# Which side chains suit this CbiX surface? A minibinder, substitution by substitution

The target is the cobalamin biosynthesis protein CbiX from Bacteria, possibly just one domain of it. The surface the binder covers is mixed: a charged helix face, a greasy patch of loop and strand, and the end of a second helix running into a loop. The structures and the effects on binding are all a prediction model's output, presumably reasonable guesses, not measured results.

Target sequence: MMKAVVLVAHGSRREASNEEVRSMARQMAERSGRPVVAAFLELAEPSIPDGIVQVIDAGADEVVVVPHFLSAGRHVSEDIPAEVERARALRPDARIRLADYLGRSERLLDALLELADAG

Starting binder, 94 residues: SEENAEFIIRLFANAIEKGVKGNKRVSAKNLSKAERKRIIDEVIAAAKKAFPGVKVLPDGLAIFKDKDGKSRFINVWFDPEKDRLVFFSNAEKR

The predicted pose of the binder on its target:
């Protein structure tokens, strides 16, 4: 069973920002042993539905969508769920799960304190 | 150099052909940008040759079925922070 991750970010006209997200996806894959691809709400490719469909069509048995967002604004509460529903409509038999966004992880608090204590 | 590029291609391709799990990391110190791209492309091509039906995704990712029908993947990419090429497959490390 292959469980893939789609790491979702907003997307940016600044390509260095998009490449940071893609680099994070590669590192997540290396650490977890799962394929991970980056996908974007706008301004960068692939789009969220395209990223999800690509991993499904490549043979993933399950896709978990993980929003790389620190707070629950309109994108997290409305736009990303809508994009995931578009992917479900394109692949009705696929196993697609939308995870909580990054800001919901208690580990984020530890990371922030670690940064505050560095140096 | 092109000799270094050919060695790295063979190293990564051999791991694909043998179905070896794990990670390989090699220095890119003496590789041009064009050589790094060529290595990634040739490694993906080796995956296509070794496993019919391999699906190529962006950014050096390829997903395929092994001989036992299990889903596998490889990633091959350039890490600019550490100046190295990275190859991993079925990377189940935690």
């Amino acid at each position: 069973m292959m469980k893939a991750v789609v790491l979702v970010a907003h997307g940016s006209r600044r390509e260095a920002s998009n490449e940071e997200v893609r680099s994070m996806a590669r590192q997540m894959a290396e650490r977890s042993g799962r394929p991970v691809v980056a996908a974007f709400l706008e301004l960068a490719e692939p789009s969220i539905p395209d990223g999800i469909v690509q991993v499904i069509d490549a043979g993933a048995d399950e896709v978990v969508v993980v929003p790389h967002f620190l707070s629950a604004g309109r994108h997290v509460s409305e736009d990303i769920p809508a994009e995931v529903e578009r992917a479900r409509a394109l692949r009705p038999d696929a196993r697609i799960r939308l995870a909580d966004y990054l800001g919901r992880s208690e580990r984020l608090l530890d990371a922030l304190l670690e940064l505050a204590d560095a140096g | 150099s092109e000799e270094n590029a050919e060695f790295i291609i063979r190293l990564f391709a051999n791991a694909i052909e043998k179905g070896v799990k794990g990670n390989k990391r090699v220095s890119a110190k003496n590789l041009s940008k064009a050589e790094r791209k060529r290595i990634i492309d040739e490694v993906i091509a080796a995956a296509k040759k070794a496993f019919p039906g391999v699906k190529v995704l962006p950014d050096g990712l390829a997903i395929f079925k092994d001989k036992d029908g299990k889903s596998r993947f490889i990633n091959v990419w350039f890490d600019p922070e550490k100046d190295r090429l990275v190859f991993f497959s079925n990377a189940e490390k935690r």

On the target, R22, R26, Q27, A29 and E30 lie on the first helix. G33, R34 and P35 form the loop after it, with M2, V36 and V37 on strands. Q54, V55, D57 and A58 belong to the second helix, and G59, A60 and D61 to the loop that follows.

The starting binder meets this mostly with its strands. Binder F73 sits against M2, G33, R34 and P35, while I63 covers M2, P35 and A58. Around the first helix, binder R25 forms a salt bridge with E30, and binder D59 forms one with R26.

## N23Q + F73W + F88W

This design makes three substitutions on binder strands. N23 only grazes target E30, F88 rests on E30, and F73 fills the greasy patch around M2 and P35. Q23 lengthens a polar side chain, and the two tryptophans enlarge aromatic ones.

The trio is predicted to weaken binding, so the baseline stays. The model can't place any of the three new side chains with confidence, so there are no contacts to reason from. Extra bulk may fit poorly here, but the trio doesn't show which change matters.

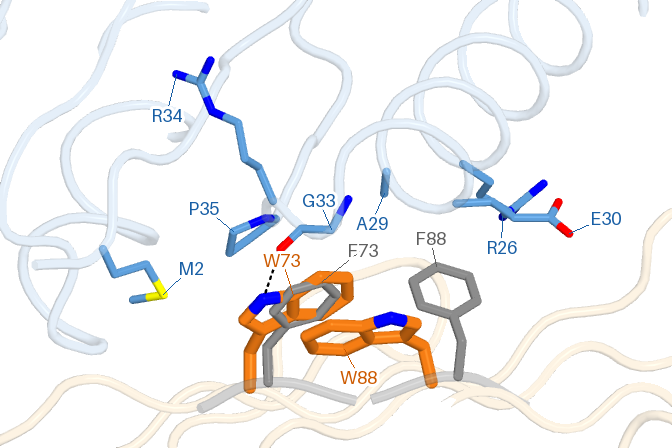
F73W and F88W, with the old side chains in gray, the new ones in orange, and target residues M2, R26, A29, E30, G33, R34 and P35 in blue. Here and below, any dashes link polar atoms that lie close in one sampled model; the discussion ignores those that don't recur across predictions.

## A91G

A91 is in a binder loop near the C-terminus and has no lasting contact with the target. Glycine removes its methyl group.

Predicted affinity increases, and this design becomes the baseline. G91 doesn't touch the target either, so the contacts don't explain the gain.

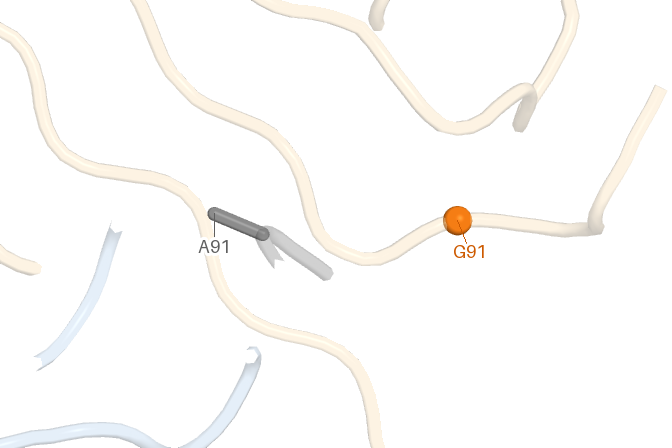
A91G, with the old binder laid onto the new pose and no target residue close enough to be drawn.

## I63F

I63, on a central binder strand, covers target M2, P35 and A58. Phenylalanine keeps the position greasy but adds a flat ring.

The substitution is predicted to be harmless, with no clear change either way, and it isn't carried forward. F63 leaves M2 and reaches P35, A58, G59 and A60. Elsewhere, binder W77 gains contact with E30 and E92 with M1, while F73 loses A29. Gains and losses may roughly cancel.

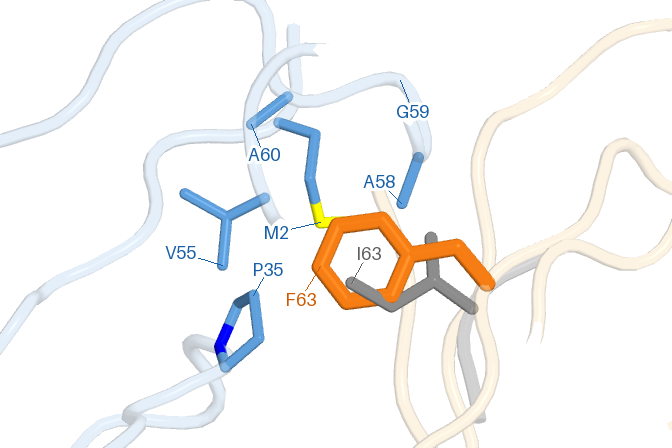
I63F, with target residues M2, P35, V55, A58, G59 and A60.

## L61I + S71K + F88T

Here L61 lightly touches target P35, V36 and V37, S71 sits against M2, and F88 rests on E30 and G33. Isoleucine reshapes a greasy side chain, lysine brings length and positive charge, and threonine replaces a large ring with something small and more polar.

This combination is predicted to strengthen binding and becomes the baseline. K71 keeps M2, adds G59 and D61, hydrogen-bonds to the backbone of G59 and forms a salt bridge with D61. I61 and T88 make only light contacts. Binder R84 also gains a salt bridge with E30, though D59 loses one with R22. The lysine's opposite charge to D61 is a plausible contributor, but the three substitutions aren't separated.

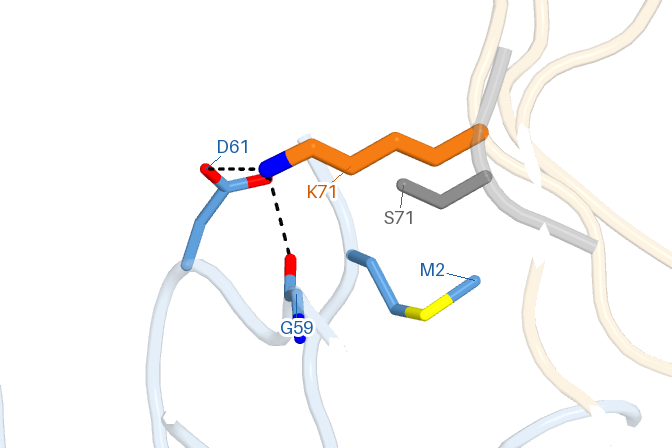
S71K, with target residues M2, G59 and D61.

## N23D

N23 now hydrogen-bonds through its side chain to the backbone of target E30. Aspartate is nearly the same size but carries a negative charge.

The substitution is predicted to be very harmful, and the baseline stays. D23 puts a like charge close to E30, and binder R84 loses its salt bridge with that same residue. Repulsion between the two acids is the likely reason.

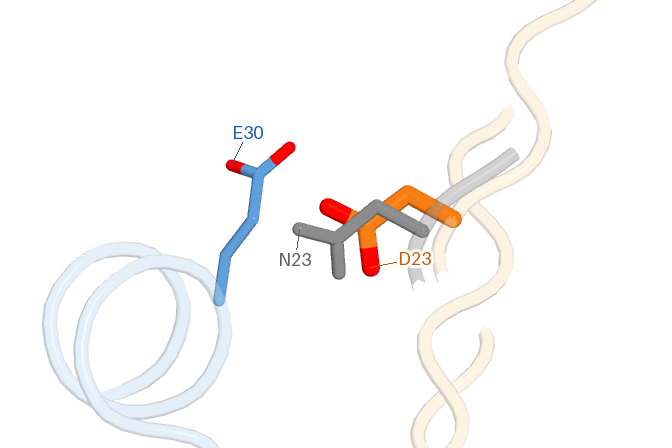
N23D, with target residue E30.

## I63F, on the updated baseline

The same substitution returns, now with I61, K71 and T88 around it. As before, I63 covers target M2, P35 and A58.

This time F63 makes a better predicted binder, and it is carried forward. The ring holds all three of those contacts, M2 included. Nearby, binder N23 and P58 gain contacts with E30 and Q54, and L57 trades A58 for V55, while D59 loses its salt bridge with R26. An aromatic side chain seems to suit this greasy patch, though its value depends on the neighbors.

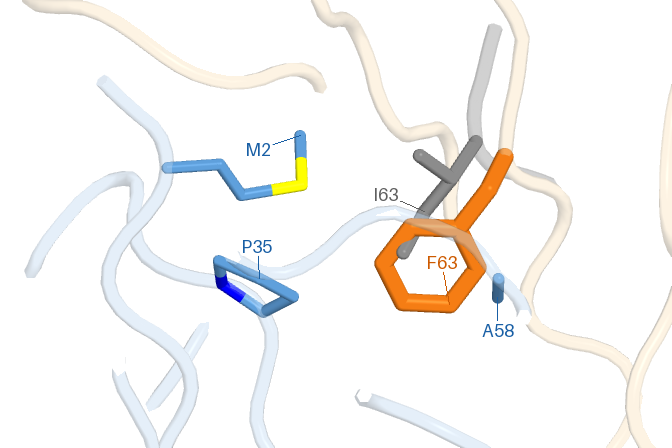
I63F on the updated baseline, with target residues M2, P35 and A58.

## E92K

E92 lies in the C-terminal loop of the binder with no lasting target contact. Lysine reverses its charge.

Predicted affinity is essentially unchanged, so the baseline stays. K92 finds no steady partner, and the only new contact is binder I61 against V37. A side chain this detached would be expected to matter little.

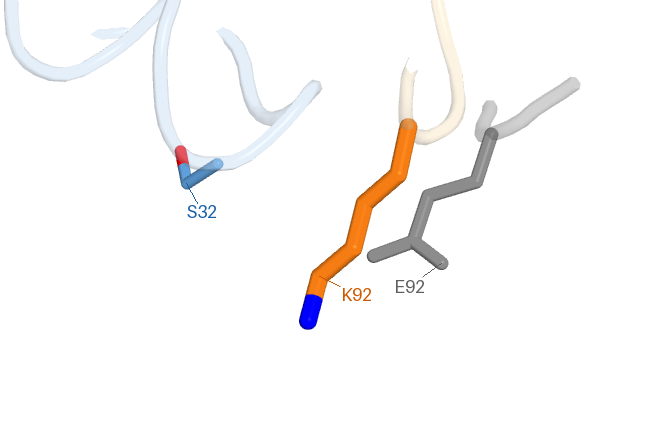
E92K, with target residue S32.

## F73I

F73 touches target M2, A29, G33, R34 and P35, more residues than most binder positions reach. Isoleucine is still greasy but smaller, and it has no ring.

This is a far poorer predicted binder, and the baseline stays. The model no longer places the side chain with confidence. Since this is the only change, the loss traces to position 73, and the missing aromatic ring is the likely reason.

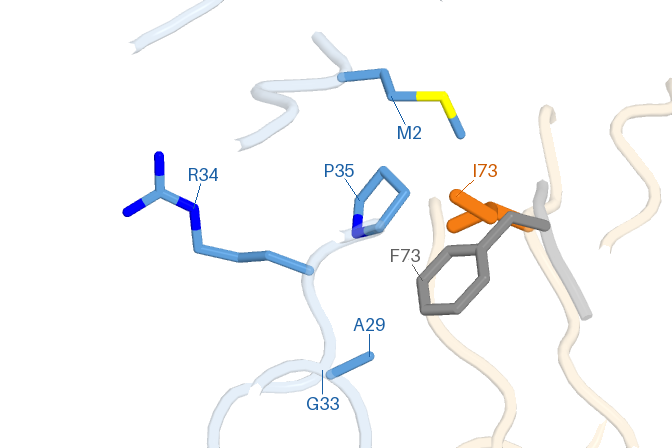
F73I, with the variant laid onto the earlier design's pose and target residues M2, A29, G33, R34 and P35.

## N23R + K71Y + R84T

Three polar contacts change at once. N23 hydrogen-bonds to the backbone of target E30, K71 pairs with D61 and also touches M2 and G59, and R84 forms a salt bridge with E30. Arginine adds charge at 23, while tyrosine and threonine remove it at 71 and 84.

Predicted affinity decreases sharply, and the baseline stays. None of the new side chains is placed with confidence. Y71 and T84 can't form the salt bridges their predecessors made, which may explain part of the drop, but the design can't divide the blame.

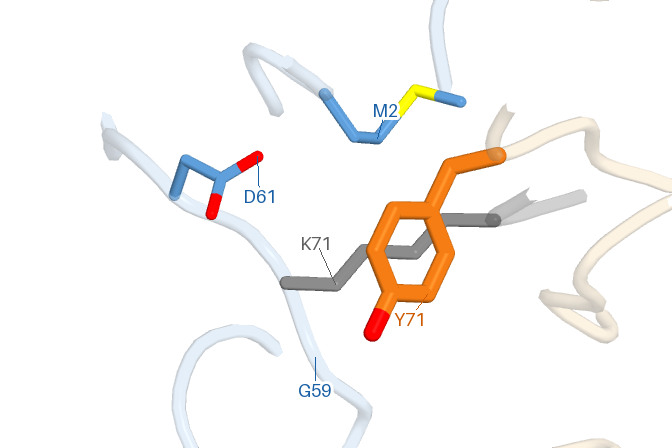
K71Y, with target residues M2, G59 and D61.

## P58A + F73N + V86I

P58 rests on target Q54, F73 fills the patch around M2 and P35, and V86 lies against E30. Alanine trims the first, asparagine swaps a ring for a small polar group, and isoleucine slightly enlarges the third.

The trio is predicted to be very harmful, so it goes no further. N73 keeps only P35, A58 of the binder loses its target contact, and I86 stays on E30 while binder R84 loses its salt bridge there. A polar side chain in a greasy patch is a likely part of the problem, with the other two changes unresolved.

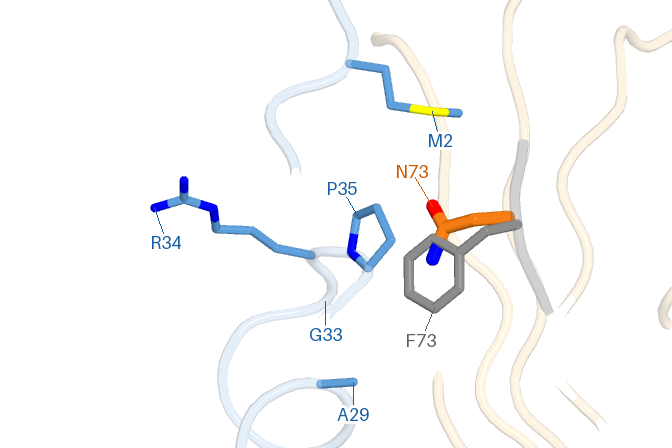
F73N, with target residues M2, A29, G33, R34 and P35.

## K93R

K93, in the binder's C-terminal loop, has no steady target contact. Arginine keeps the positive charge.

The swap is predicted to be harmless, neither helping nor hurting noticeably, and the baseline stays. R93 has no steady contact either, so little change is to be expected.

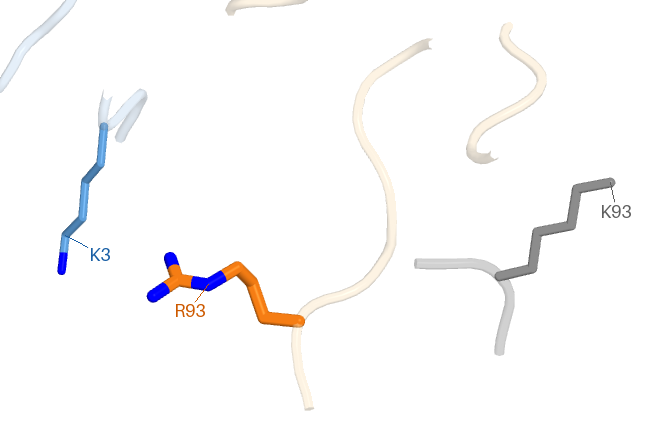
K93R, with the old binder laid onto the new pose and target residue K3.

## S89I

S89, on the last binder strand, just brushes target G33. Isoleucine is larger and greasy.

It is predicted to weaken binding, and the baseline stays. I89 loses even that light touch, though neighboring N90 picks up G33. The contacts don't really explain the result; a greasy side chain with no target partner may simply be a poor trade for serine.

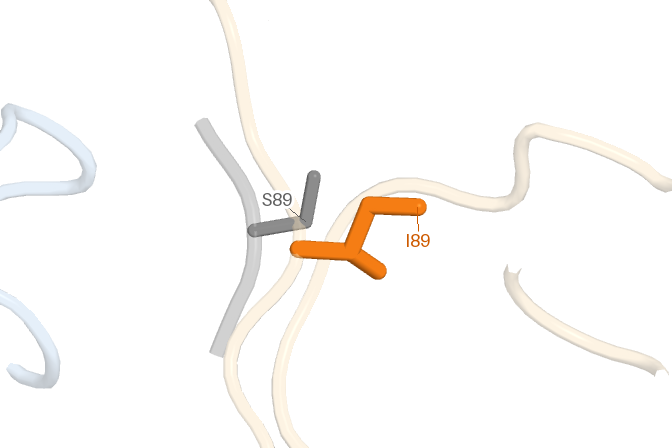
S89I, with no target residue close enough to be drawn.

## K55T + L57F + N75L

K55 hydrogen-bonds to the backbone of target D57, L57 sits on Q54 and V55, and N75 skims R26 and A29. Threonine shortens the first, phenylalanine enlarges the second, and leucine makes the third greasy.

Together they make a poorer predicted binder, and the baseline stays. T55 touches A58 but gives up the hydrogen bond, F57 keeps the old contacts, and L75 lies against R26. Binder D59 gains a salt bridge with R22, yet F73 loses M2. Putting a greasy side chain beside a charged arginine may not help, but no single change can be blamed.

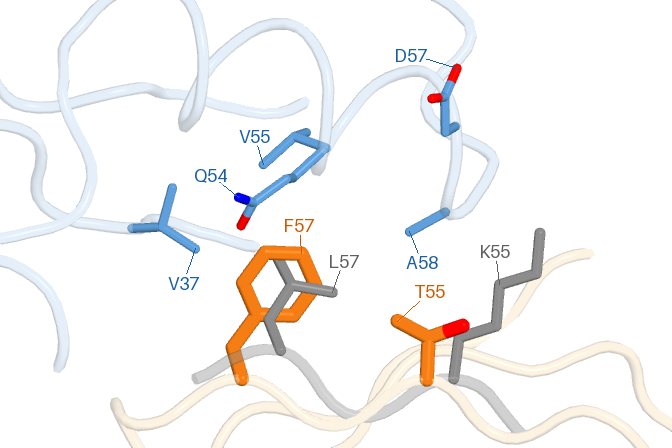
L57F and K55T, with target residues V37, Q54, V55, D57 and A58.

## N4R + K24V + N75Q

N4, on the binder's first helix, and K24, on its first strand, have no lasting target contact. N75 skims R26 and A29. Arginine adds charge at 4, valine removes it at 24, and glutamine lengthens the amide at 75.

The combination is predicted to be helpful and becomes the baseline. R4 and V24 still don't touch the target, and Q75 touches it as lightly as before. The clearer shift is at binder D59, which regains a salt bridge with R26. The contacts of the changed residues don't account for the gain, and none of the three can be credited alone.

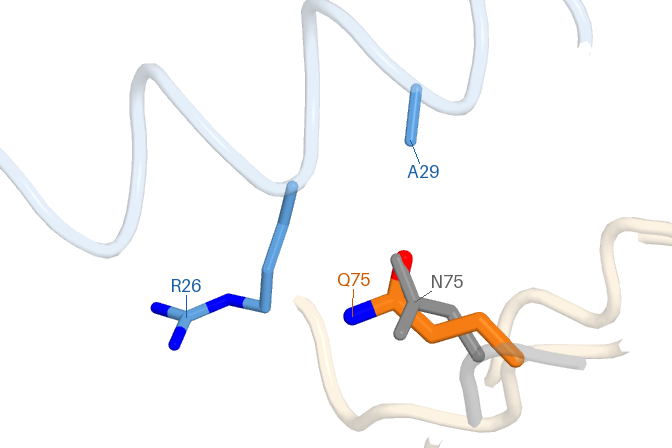
N75Q, with target residues R26 and A29.

## R25Y + T88P + K93R

R25 holds a salt bridge with target E30, T88 lightly touches A29 and E30, and K93 is free of the target. Tyrosine swaps charge for a polar ring, proline stiffens position 88, and arginine keeps the charge at 93.

Predicted affinity decreases, and the baseline stays. That happens despite new contacts: Y25 hydrogen-bonds to E30, P88 rests on it, and R93 reaches R31, S32, G33 and the backbone of E30. Losing the positive charge opposite E30 is one possible reason, though the changes come together.

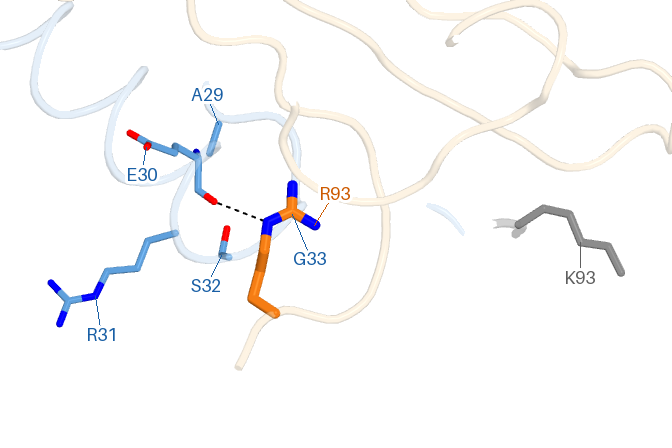
K93R in the triple design, with the old binder laid onto the new pose and target residues A29, E30, R31, S32 and G33.

## V86F

V86 lies against target E30 from the last binder strand. Phenylalanine is much larger.

The substitution is predicted to be harmful, and the baseline stays. F86 still touches E30, but binder R84 loses its salt bridge with that residue. The larger side chain probably disturbs its charged neighbor.

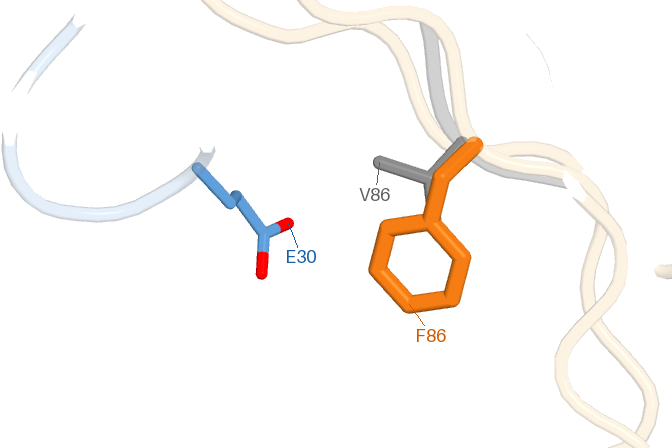
V86F, with target residue E30.

## F73Y

F73 currently covers target M2, G33, R34 and P35. Tyrosine keeps the ring and adds a hydroxyl.

It makes a poorer predicted binder, so F73 remains. Y73 keeps every one of those contacts and even gains a hydrogen bond to the backbone of R34, so the contact list doesn't explain the loss. The added polarity in a greasy patch may cost more than the bond returns.

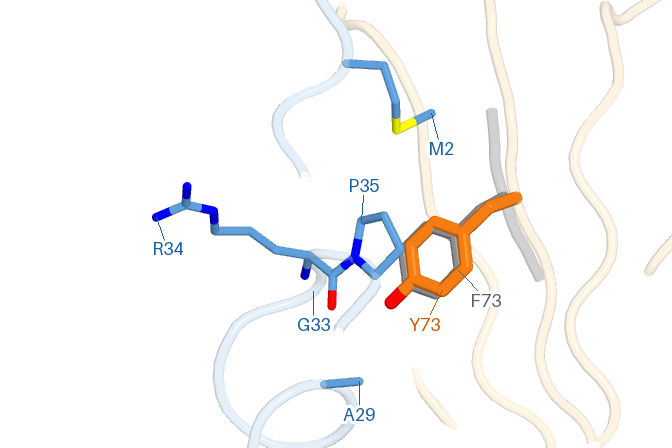
F73Y, with target residues M2, A29, G33, R34 and P35.

## N23K + F73Q + T88I

N23 touches target E30 and hydrogen-bonds to its backbone, F73 fills the M2 and P35 patch, and T88 lightly meets A29 and E30. The replacements are a charged chain, a flexible polar one and a greasy one.

The trio is predicted to weaken binding severely, and the baseline stays. K23 hydrogen-bonds to the backbones of E30 and R31, and I88 gains firmer contact with A29 and E30. Q73, however, loses R34, and binder D59 no longer touches R26. Loss of the ring at 73 is a likely contributor, not an isolated cause.

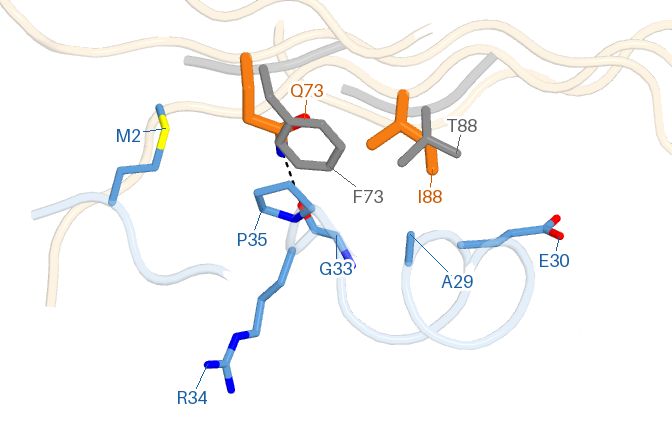
F73Q and T88I, with target residues M2, A29, E30, G33, R34 and P35.

## The best design overall

The last baseline, set by N4R + K24V + N75Q, is the best of the series and a far better predicted binder than the start. It also carries A91G, L61I, S71K, F88T and I63F.

Final sequence: SEERAEFIIRLFANAIEKGVKGNVRVSAKNLSKAERKRIIDEVIAAAKKAFPGVKVLPDGIAFFKDKDGKKRFIQVWFDPEKDRLVFTSNGEKR

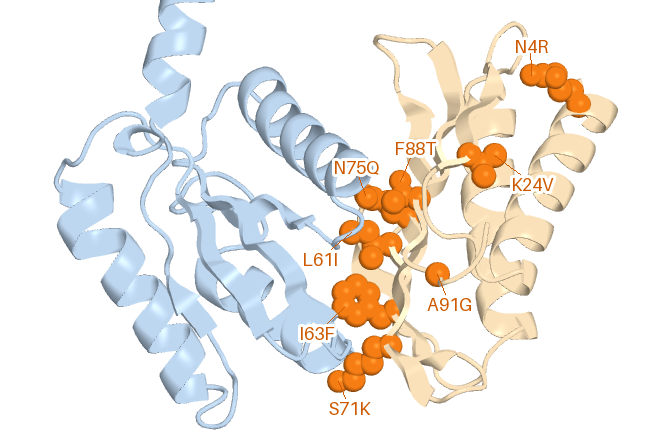
The whole final complex, with the target in pale blue, the binder in pale orange, and the side chains that differ from the start as orange spheres.

## What this target wants from a binder

The predictions favor a plain phenylalanine at binder 73, against M2, G33, R34 and P35. Isoleucine and tyrosine each do worse alone, and tryptophan, asparagine and glutamine appear only in weaker combinations. Phenylalanine also suits 63, beside P35 and A58, but its benefit appears only after the surroundings change.

Around target E30, the predictions favor positive charge at binder 25 and 84, a neutral asparagine at 23 and a compact valine at 86. An acid at 23 is the clearest thing to avoid. Glutamine, arginine and lysine there also sit in weaker designs, but never alone. Lysine at 71 offers a sensible match to D61, and aspartate at 59 to R26, though neither is tested in isolation.

Keep serine at 89 rather than isoleucine. Positions 92 and 93 tolerate the single swaps tried, and glycine at 91 helps for reasons the contacts don't show. More contacts alone aren't a reliable guide: several weaker designs gain some.